# Designing a minibinder for the von Hippel-Lindau protein

The target was the von Hippel-Lindau disease tumor suppressor.

Target sequence: MPSNEGHQGNRDRKLVSGPSLVHSFTRFINKSERCADIIWIDYEGKRVTYTTDLRPGEYFDVNTFVGHPWIFRDSLARDKLTVRSKEIYFPTPWNGDWPPQRTIINIGIPVYTLRERCSQVIRQLVPRSQYDLLEIPKTLKFELEGVDDAIIIS

Starting minibinder: SRAEKRRLLREYRRLRRRVERLLKSASSAQRREAARSLRLVEKRMRNPTINNLDSAILMYEMAIRILEGPARGRAPPDAVSASPARAARQAAQ

A model of the two together, with the target as the first chain:
């Protein structure tokens, strides 16, 4: 159940998969220096991890569909990774050639803001149990804890 | 083989008849959404090799799903293959 009765009037876009109608044959290649998790967003907007710890240069093939969003995270640090400079990959349709050829989708690393880089460094150096000891604003503490939860639609 | 091609042609013709029936009652939105798949069938069937028949059959199946109703496509993506080193690590688990 939604937490707000009658929430249909709030038009916040929830990232979800659409119907599985048009095939997209995809090869994800990790072109970053990070290990990557590849994550599908399902019909309810839940994250479904399809593979973990994809090492630099390795590939992972999926048969997906147009309208099915995919996101990518550093396997350890949970920092966002990108495809075509975007955080969310929306598959392109199969062109009808047989046998199907895979669309190559390169996973890369974005240019992080200074704030994001500082948060990454703090998460590496300070155990999460000790975040409350940091003399920083609560909003920054929330960002330290919530890195995996953020989806930025650009 | 000739037998394989005849089998694929029979399946193609069966699907074509089904699509023709579904189009009689399809909404304008369904027709628009299916149009790309149907144009691709037409293109492939200009030269009905085995590869083009396989393509056309899959395209008709996609069009049928669209014409029967949008709620039908709930199949999740399929993981298919990975780099050999990745596959070896997964198999050892």
């Amino acid at each position: 159940m939604p937490s707000n009765e009658g929430h249909q009037g709030n038009r916040d876009r929830k990232l979800v998969s659409g119907p599985s109608l048009v095939h997209s044959f995809t090869r994800f290649i990790n072109k970053s220096e990070r290990c990557a998790d590849i994550i599908w967003i399902d019909y309810e907007g839940k994250r479904v991890t399809y593979t973990t710890d994809l090492r630099p240069g390795e590939y992972f093939d999926v048969n997906t569909f147009v309208g099915h969003p995919w996101i990518f995270r550093d396997s350890l640090a949970r920092d966002k990774l990108t495809v075509r400079s975007k955080e969310i990959y929306f598959p392109t349709p199969w062109n009808g050639d047989w046998p199907p050829q895979r669309t190559i989708i390169n996973i890369g690393i974005p240019v992080y803001t200074l704030r994001e880089r500082c948060s990454q460094v703090i998460r590496q150096l300070v155990p999460r149990s000790q975040y409350d000891l940091l003399e920083i604003p609560k909003t920054l503490k929330f960002e330290l804890e919530g890195v995996d939860d953020a989806i930025i639609i650009s | 083989s000739r037998a394989e091609k005849r089998r694929l042609l029979r399946e193609y013709r069966r699907l074509r008849r089904r699509v023709e029936r579904l189009l009689k009652s399809a909404s304008s939105a369904q027709r628009r959404e299916a149009a790309r798949s149907l144009r691709l069938v037409e293109k492939r069937m200009r030269n009905p090799t085995i590869n083009n028949l396989d393509s056309a059959i899959l395209m008709y199946e996609m069009a049928i799903r669209i014409l029967e109703g949008p709620a039908r496509g709930r199949a999740p993506p399929d993981a298919v293959s990975a780099s050999p080193a990745r596959a070896a690590r997964q198999a050892a688990q």

All structures and binding outcomes here were computed, and none has been tested by experiment.

## The binder's loop and flanking helices

The first candidate made two substitutions in the binder, Ile66Lys and Pro77Ile. Ile66 had rested on target Leu21, while Pro77, in a loop, nestled among the target's Trp40, Tyr50, Thr64, His68 and Trp70. Predicted affinity was severely compromised, and the starting design remained the incumbent. No reliable bound arrangement emerged. Proline's compact ring probably suited that aromatic pocket, though either change could have done the damage.

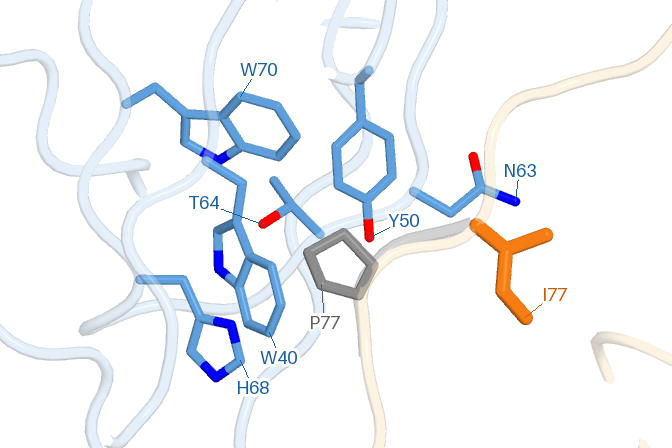
Pro77Ile, with the old side chain gray, the new one orange, and target residues including Trp40, Tyr50 and Trp70 blue. In every panel, a dashed line is a polar contact in that particular model; some don't hold up in repeat predictions, and the text doesn't count them.

Next came Leu40Lys and Gly73Leu. The binder's Leu40 had only grazed target Asn95, and Gly73 had hydrogen-bonded through its backbone to target Ser20. With both applied, predicted binding stayed flat, and neither was kept. Leu73 preserved the bonds and leaned on target Pro19 and Leu21, while Lys40 found no lasting partner. Binder Arg36 and Arg44 lost polar contacts, possibly offsetting the added packing.

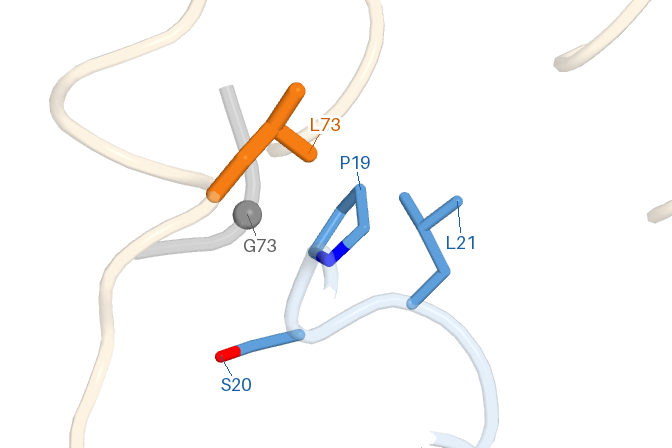
Gly73Leu beside target Pro19, Ser20 and Leu21.

Arg86Ala trimmed an arginine in the binder's fourth helix that had hydrogen-bonded to target Thr51 and lain against target Leu54. It rendered the binder stickier in the model, and this candidate became the incumbent. Alanine itself made little contact, but binder Gln90 took over the bond to Thr51, and binder Arg89 gained a salt bridge and a hydrogen bond to target Asp53. Removing the long side chain may have let those neighbors settle in.

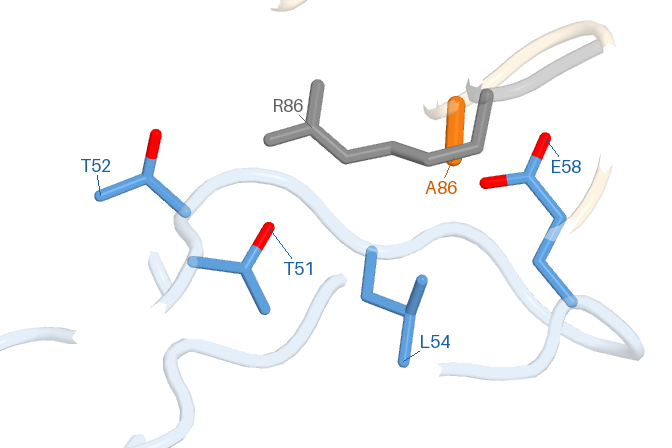
Arg86Ala near target Thr51, Leu54 and Glu58.

Ile66Met and Ser83Thr were tried on that background. Ile66 had touched target Leu21, and Ser83 had sat against target Glu58 and Tyr59, bonding to the latter's backbone. Computed affinity held steady, so the incumbent stayed. Threonine, which also carries a hydroxyl, reproduced serine's contacts. Met66 merely brushed target Ser20, and a few binder contacts with target Trp94 and Trp98 lapsed without evident cost.

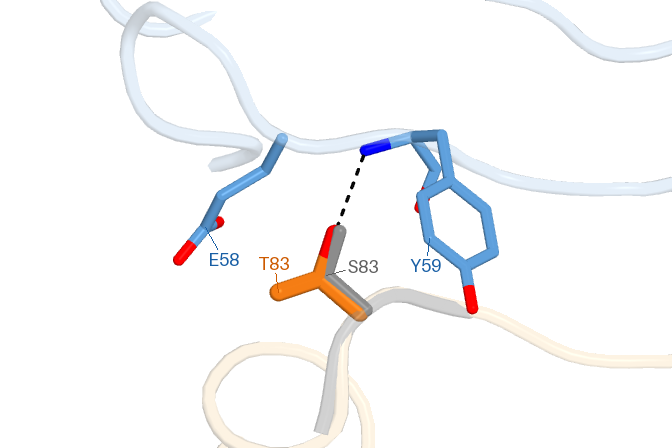
Ser83Thr against target Glu58 and Tyr59.

Ser55His and Arg65Gly changed two residues of the binder's third helix, which had hydrogen-bonded to the backbones of target Gly96 and Ser20, respectively. Predicted affinity was essentially unaltered, and the pair was set aside. His55 lay against target Trp98, Gly65 hardly reached target Leu21, and binder Arg36 and Arg44 lost polar contacts. Either those bonds mattered little here or the new ring contact compensated.

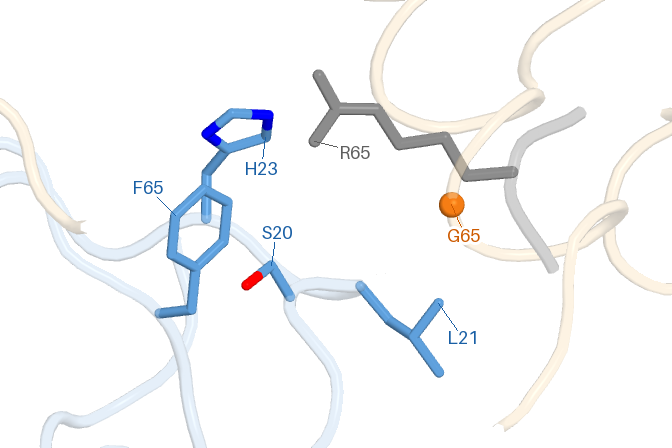
Arg65Gly near target Ser20, Leu21 and His23.

## The loop-to-strand junction and the helical arginines

Pro77Gln and Asp78Thr replaced the proline in the target's aromatic pocket and the first residue of the binder's strand, whose backbone had paired with target Asn63. With these applied, modeled binding dropped sharply, and the candidate was discarded. It could not be placed on the target with confidence. Flexible, polar glutamine was plausibly a poor match for the pocket, although threonine may have contributed.

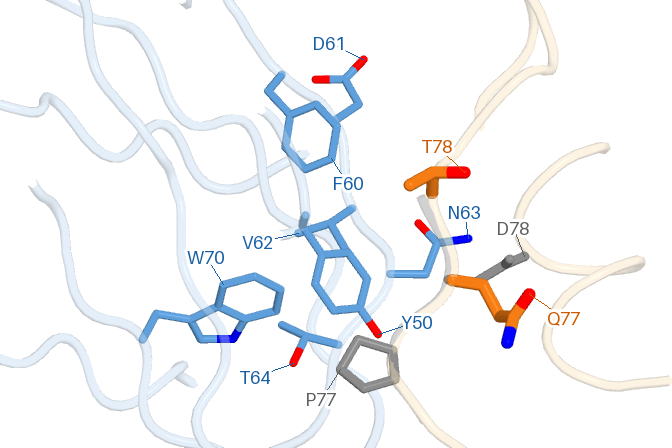
Pro77Gln and Asp78Thr with target Tyr50, Asn63, Thr64 and Trp70.

Gly73Ile, made alone, altered the loop glycine that bonded to target Ser20. It left the binder no more or less sticky in the prediction and was not retained. Ile73 kept the backbone pairing and touched target Leu21. Nearby, binder Ala75 met target Phe65, while binder Arg74 lost its bond to target Tyr43. As with leucine, there seemed to be room for a greasy side chain but little reward.

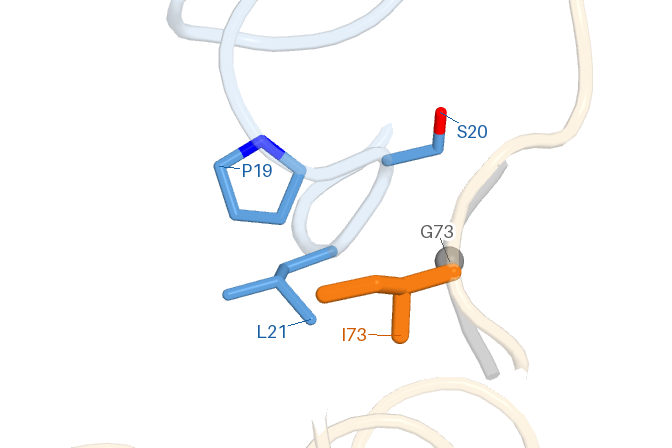
Gly73Ile beside target Pro19, Ser20 and Leu21.

Arg36Gln shortened a residue in the binder's second helix that had hydrogen-bonded to the backbone of target Trp94. For this variant, predicted affinity held steady, and the incumbent stood. Glutamine made no persistent contact with the target, suggesting that the arginine's bond was dispensable on its own.

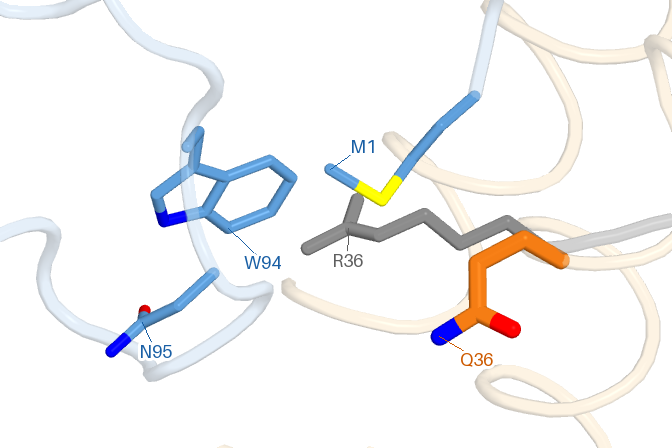
Arg36Gln near target Trp94 and Asn95.

Arg44His and Arg89His replaced two other binder arginines. Arg44 had bonded to target Gly96 and formed a salt bridge with target Asp97, while Arg89 had bridged the target's Asp53 and Glu58. Expected affinity was compromised, so both arginines stayed. Shorter and mostly uncharged, the histidines kept none of the salt bridges, although His89 still touched Asp53. Binder Leu58 also slipped off target His23 and Phe25. Weaker attraction to the acidic residues was a likely cause.

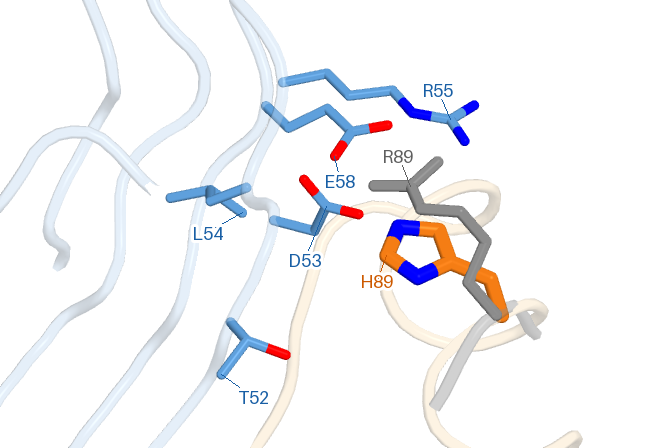
Arg89His among target Asp53, Arg55 and Glu58.

## The paired strand and the approach to it

Ser55Leu came with Val80Asn. Ser55 had bonded to the backbone of target Gly96, while Val80, mid-strand, had paired with target Asp61 and packed against the target stretch from Asp61 to Asn63. With both applied, predicted binding fell steeply, and the incumbent remained. The model gave no dependable complex. Asparagine favors strands much less than valine does, which could explain the fall, but leucine's part was not separated.

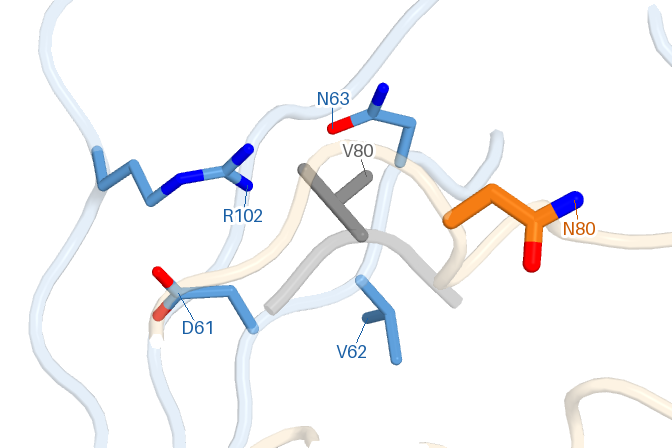
Val80Asn with target Asp61, Val62, Asn63 and Arg102.

Ala79Asn and Ala82Trp enlarged two alanines in the binder's strand, both of which had rested on target Phe60. They rendered the binder far less sticky in the model and were dropped. With no trustworthy placement to inspect, crowding was only a guess: larger side chains may have kept the two backbones from pairing.

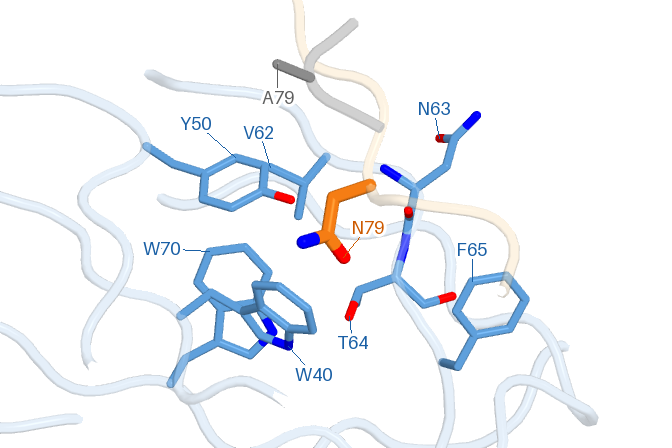
Ala79Asn, with the variant laid onto the earlier design's pose, near target Trp40, Tyr50, Val62 and Trp70.

The next candidate combined Arg44Tyr with Ser81Thr. Arg44 had engaged target Gly96 and Asp97, and Ser81 had bonded to target Asp61 through both backbone and side chain. Computed affinity held level, and neither change was adopted. Thr81 kept serine's bonds, but Tyr44 made no stable contact, and binder Asn51 and Asp54 let go of target Trp98. Since Arg44 appeared expendable here, Arg89 became the likelier source of the histidine pair's penalty.

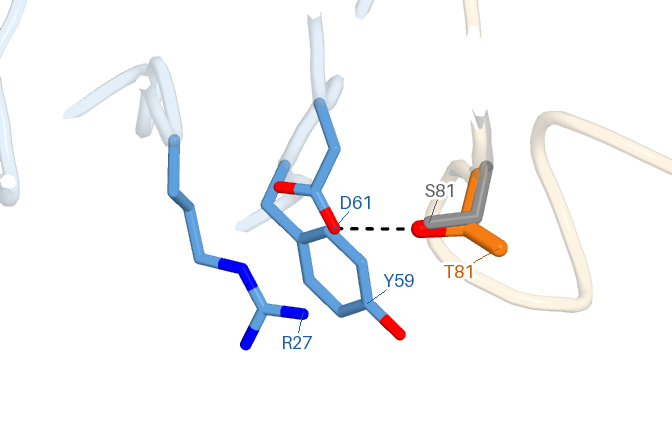
Ser81Thr beside target Arg27, Tyr59 and Asp61.

Pro77Leu and Ala82Trp changed the proline in the aromatic pocket and one of the alanines on target Phe60. Predicted affinity was badly compromised, leaving the incumbent in place. No convincing complex formed in the model. Every replacement of Pro77, and each appearance of Trp82, had accompanied a large loss. That suggested tight shape requirements, although neither position was varied alone.

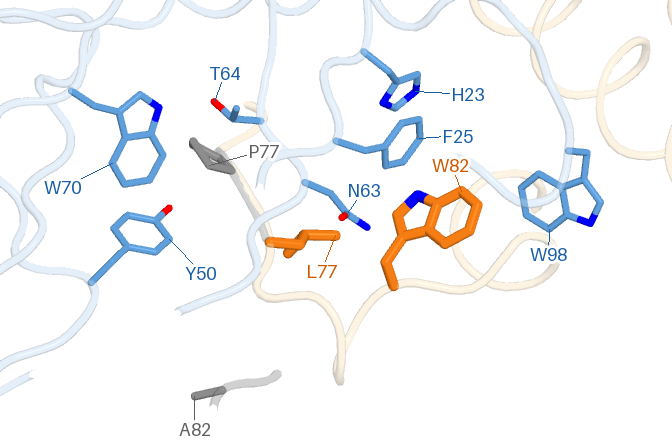
Pro77Leu and Ala82Trp with target residues including His23, Tyr50, Trp70 and Trp98.

Gly73Ser and Asp78Gln altered two binder residues that held the target through their backbones, at Ser20 and Asn63 respectively. With both applied, predicted binding rose greatly, and this candidate became the incumbent. Both backbone pairings survived, Ser73 packed against target Ser20, and binder Pro70 settled onto target Leu21. Serine may have steadied the loop, while glutamine may have eased repulsion near target Asp61 and suited the strand better than aspartate. The modest contact changes did not reveal which mattered more.

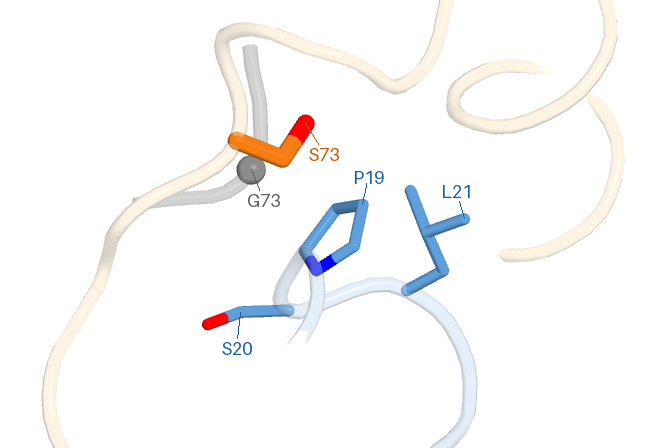
Gly73Ser beside target Pro19, Ser20 and Leu21.

Arg36Ile and Arg65Ile followed. In the new incumbent, Arg36 touched target Pro93 and bonded to target Trp94, while Arg65 bonded to target Leu21 and His23. The pair made the binder much less sticky in the prediction and was rejected. Neither isoleucine held on to the target, and binder Arg44, Asn51 and Ser55 lost contacts along target Gly96 to Trp98. Each arginine had been replaced earlier without penalty, so the cause may have been isoleucine itself, the double loss or the changed background.

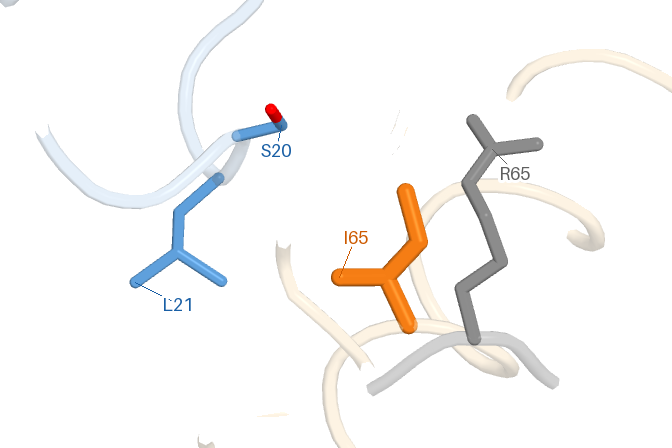
Arg65Ile, with the old binder laid onto the new pose, near target Ser20 and Leu21.

Val80Glu was paired with Ser83Thr. Val80 had lain along target Asp61, Val62 and Asn63, and Ser83 against target Glu58 and Tyr59. Modeled affinity declined, and the incumbent held. Glu80 kept the backbone pairing, reached target Arg102 and bonded to Asn63, but lost Val62. Thr83 again matched serine's contacts, making glutamate the likelier cause. Like asparagine before it, a polar side chain seemed a poor substitute for valine's hydrophobic packing.

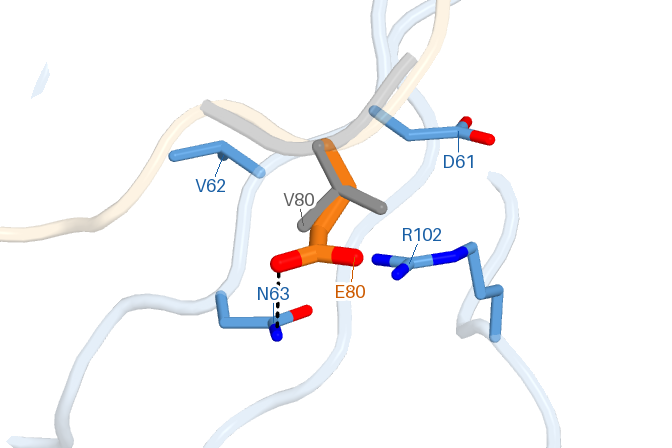
Val80Glu with target Asp61, Val62, Asn63 and Arg102.

## The helix facing the target's tryptophan loop

Asp54Lys and Met59Leu both fell in the binder's third helix. Asp54 had touched and hydrogen-bonded to target Trp98, and Met59 had rested on target Trp94 and Gly96. Predicted affinity improved, and both were carried forward. Lys54 lay against Trp98 without the bond, and Leu59 touched only Trp94, so the contacts did not explain the gain. Lysine's charge may have suited the aromatic ring and nearby target Asp97, or the less flexible leucine may have been easier to hold in place.

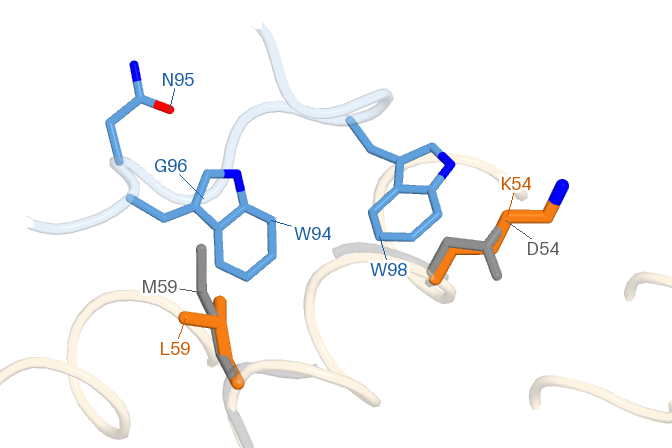
Met59Leu and Asp54Lys facing target Trp94, Gly96 and Trp98.

Leu58Met was combined with Ser81Lys. Leu58 had sat among target His23, Trp94 and Trp98, and Ser81 had bonded to target Asp61. With both applied, predicted binding stayed flat, and the incumbent was kept. Met58 met the same partners as leucine. Lys81 retained the backbone pairing and traded the hydroxyl bond for packing on target Tyr59 and Asp61, with any benefit perhaps canceled by the like charge of target Arg27.

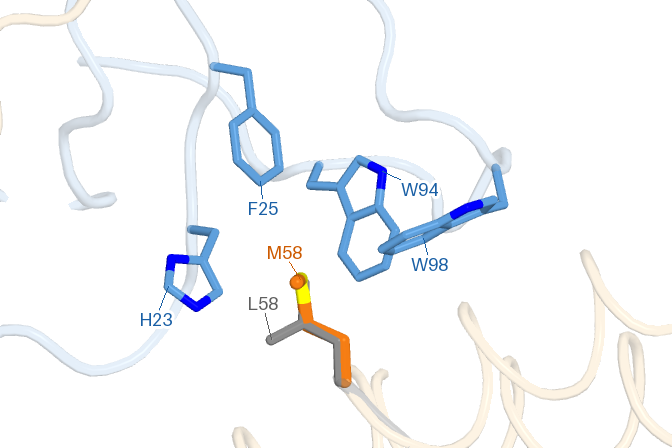
Leu58Met among target His23, Phe25, Trp94 and Trp98.

## The whole interface

The best design carried Asp54Lys, Met59Leu, Gly73Ser, Asp78Gln and Arg86Ala. Its interface was modeled with confidence, and its predicted binding was far better than that of the start.

Final sequence: SRAEKRRLLREYRRLRRRVERLLKSASSAQRREAARSLRLVEKRMRNPTINNLKSAILLYEMAIRILEGPARSRAPPQAVSASPAAAARQAAQ

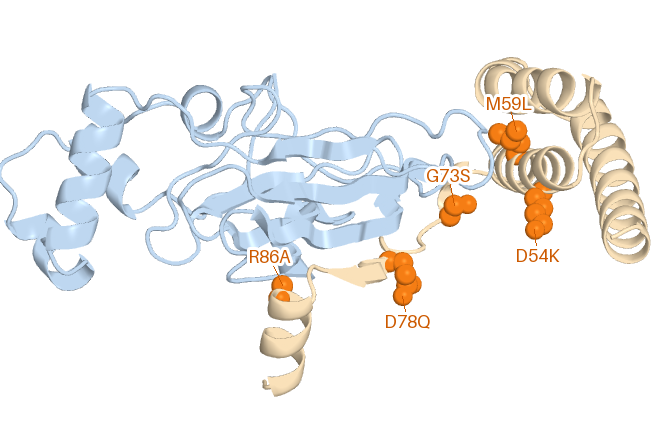
The final complex, with the target pale blue, the binder pale orange and the side chains that differ from the start as orange spheres.

The predictions favored a binder that placed Pro77 in the target's aromatic pocket, then paired its backbone along target Tyr59 to Asn63. That strand did best with small alanines at 79 and 82 and hydrophobic valine at 80, while positions 81 and 83 were more forgiving. Neutral glutamine at 78 was favored together with serine at loop position 73.

On one flank, the favored binder laid hydrophobic Leu58, Leu59 and Met62 on target Trp94, with Lys54 against target Trp98. On the other, it had a small residue at 86 and Arg89 bridging target Asp53 and Glu58.

The predictions argued against replacing binder Pro77, enlarging the strand's alanines, making position 80 polar, or using paired isoleucines at 36 and 65 or paired histidines at 44 and 89. Those warnings all came from double substitutions, so they apply most firmly to the combinations tried.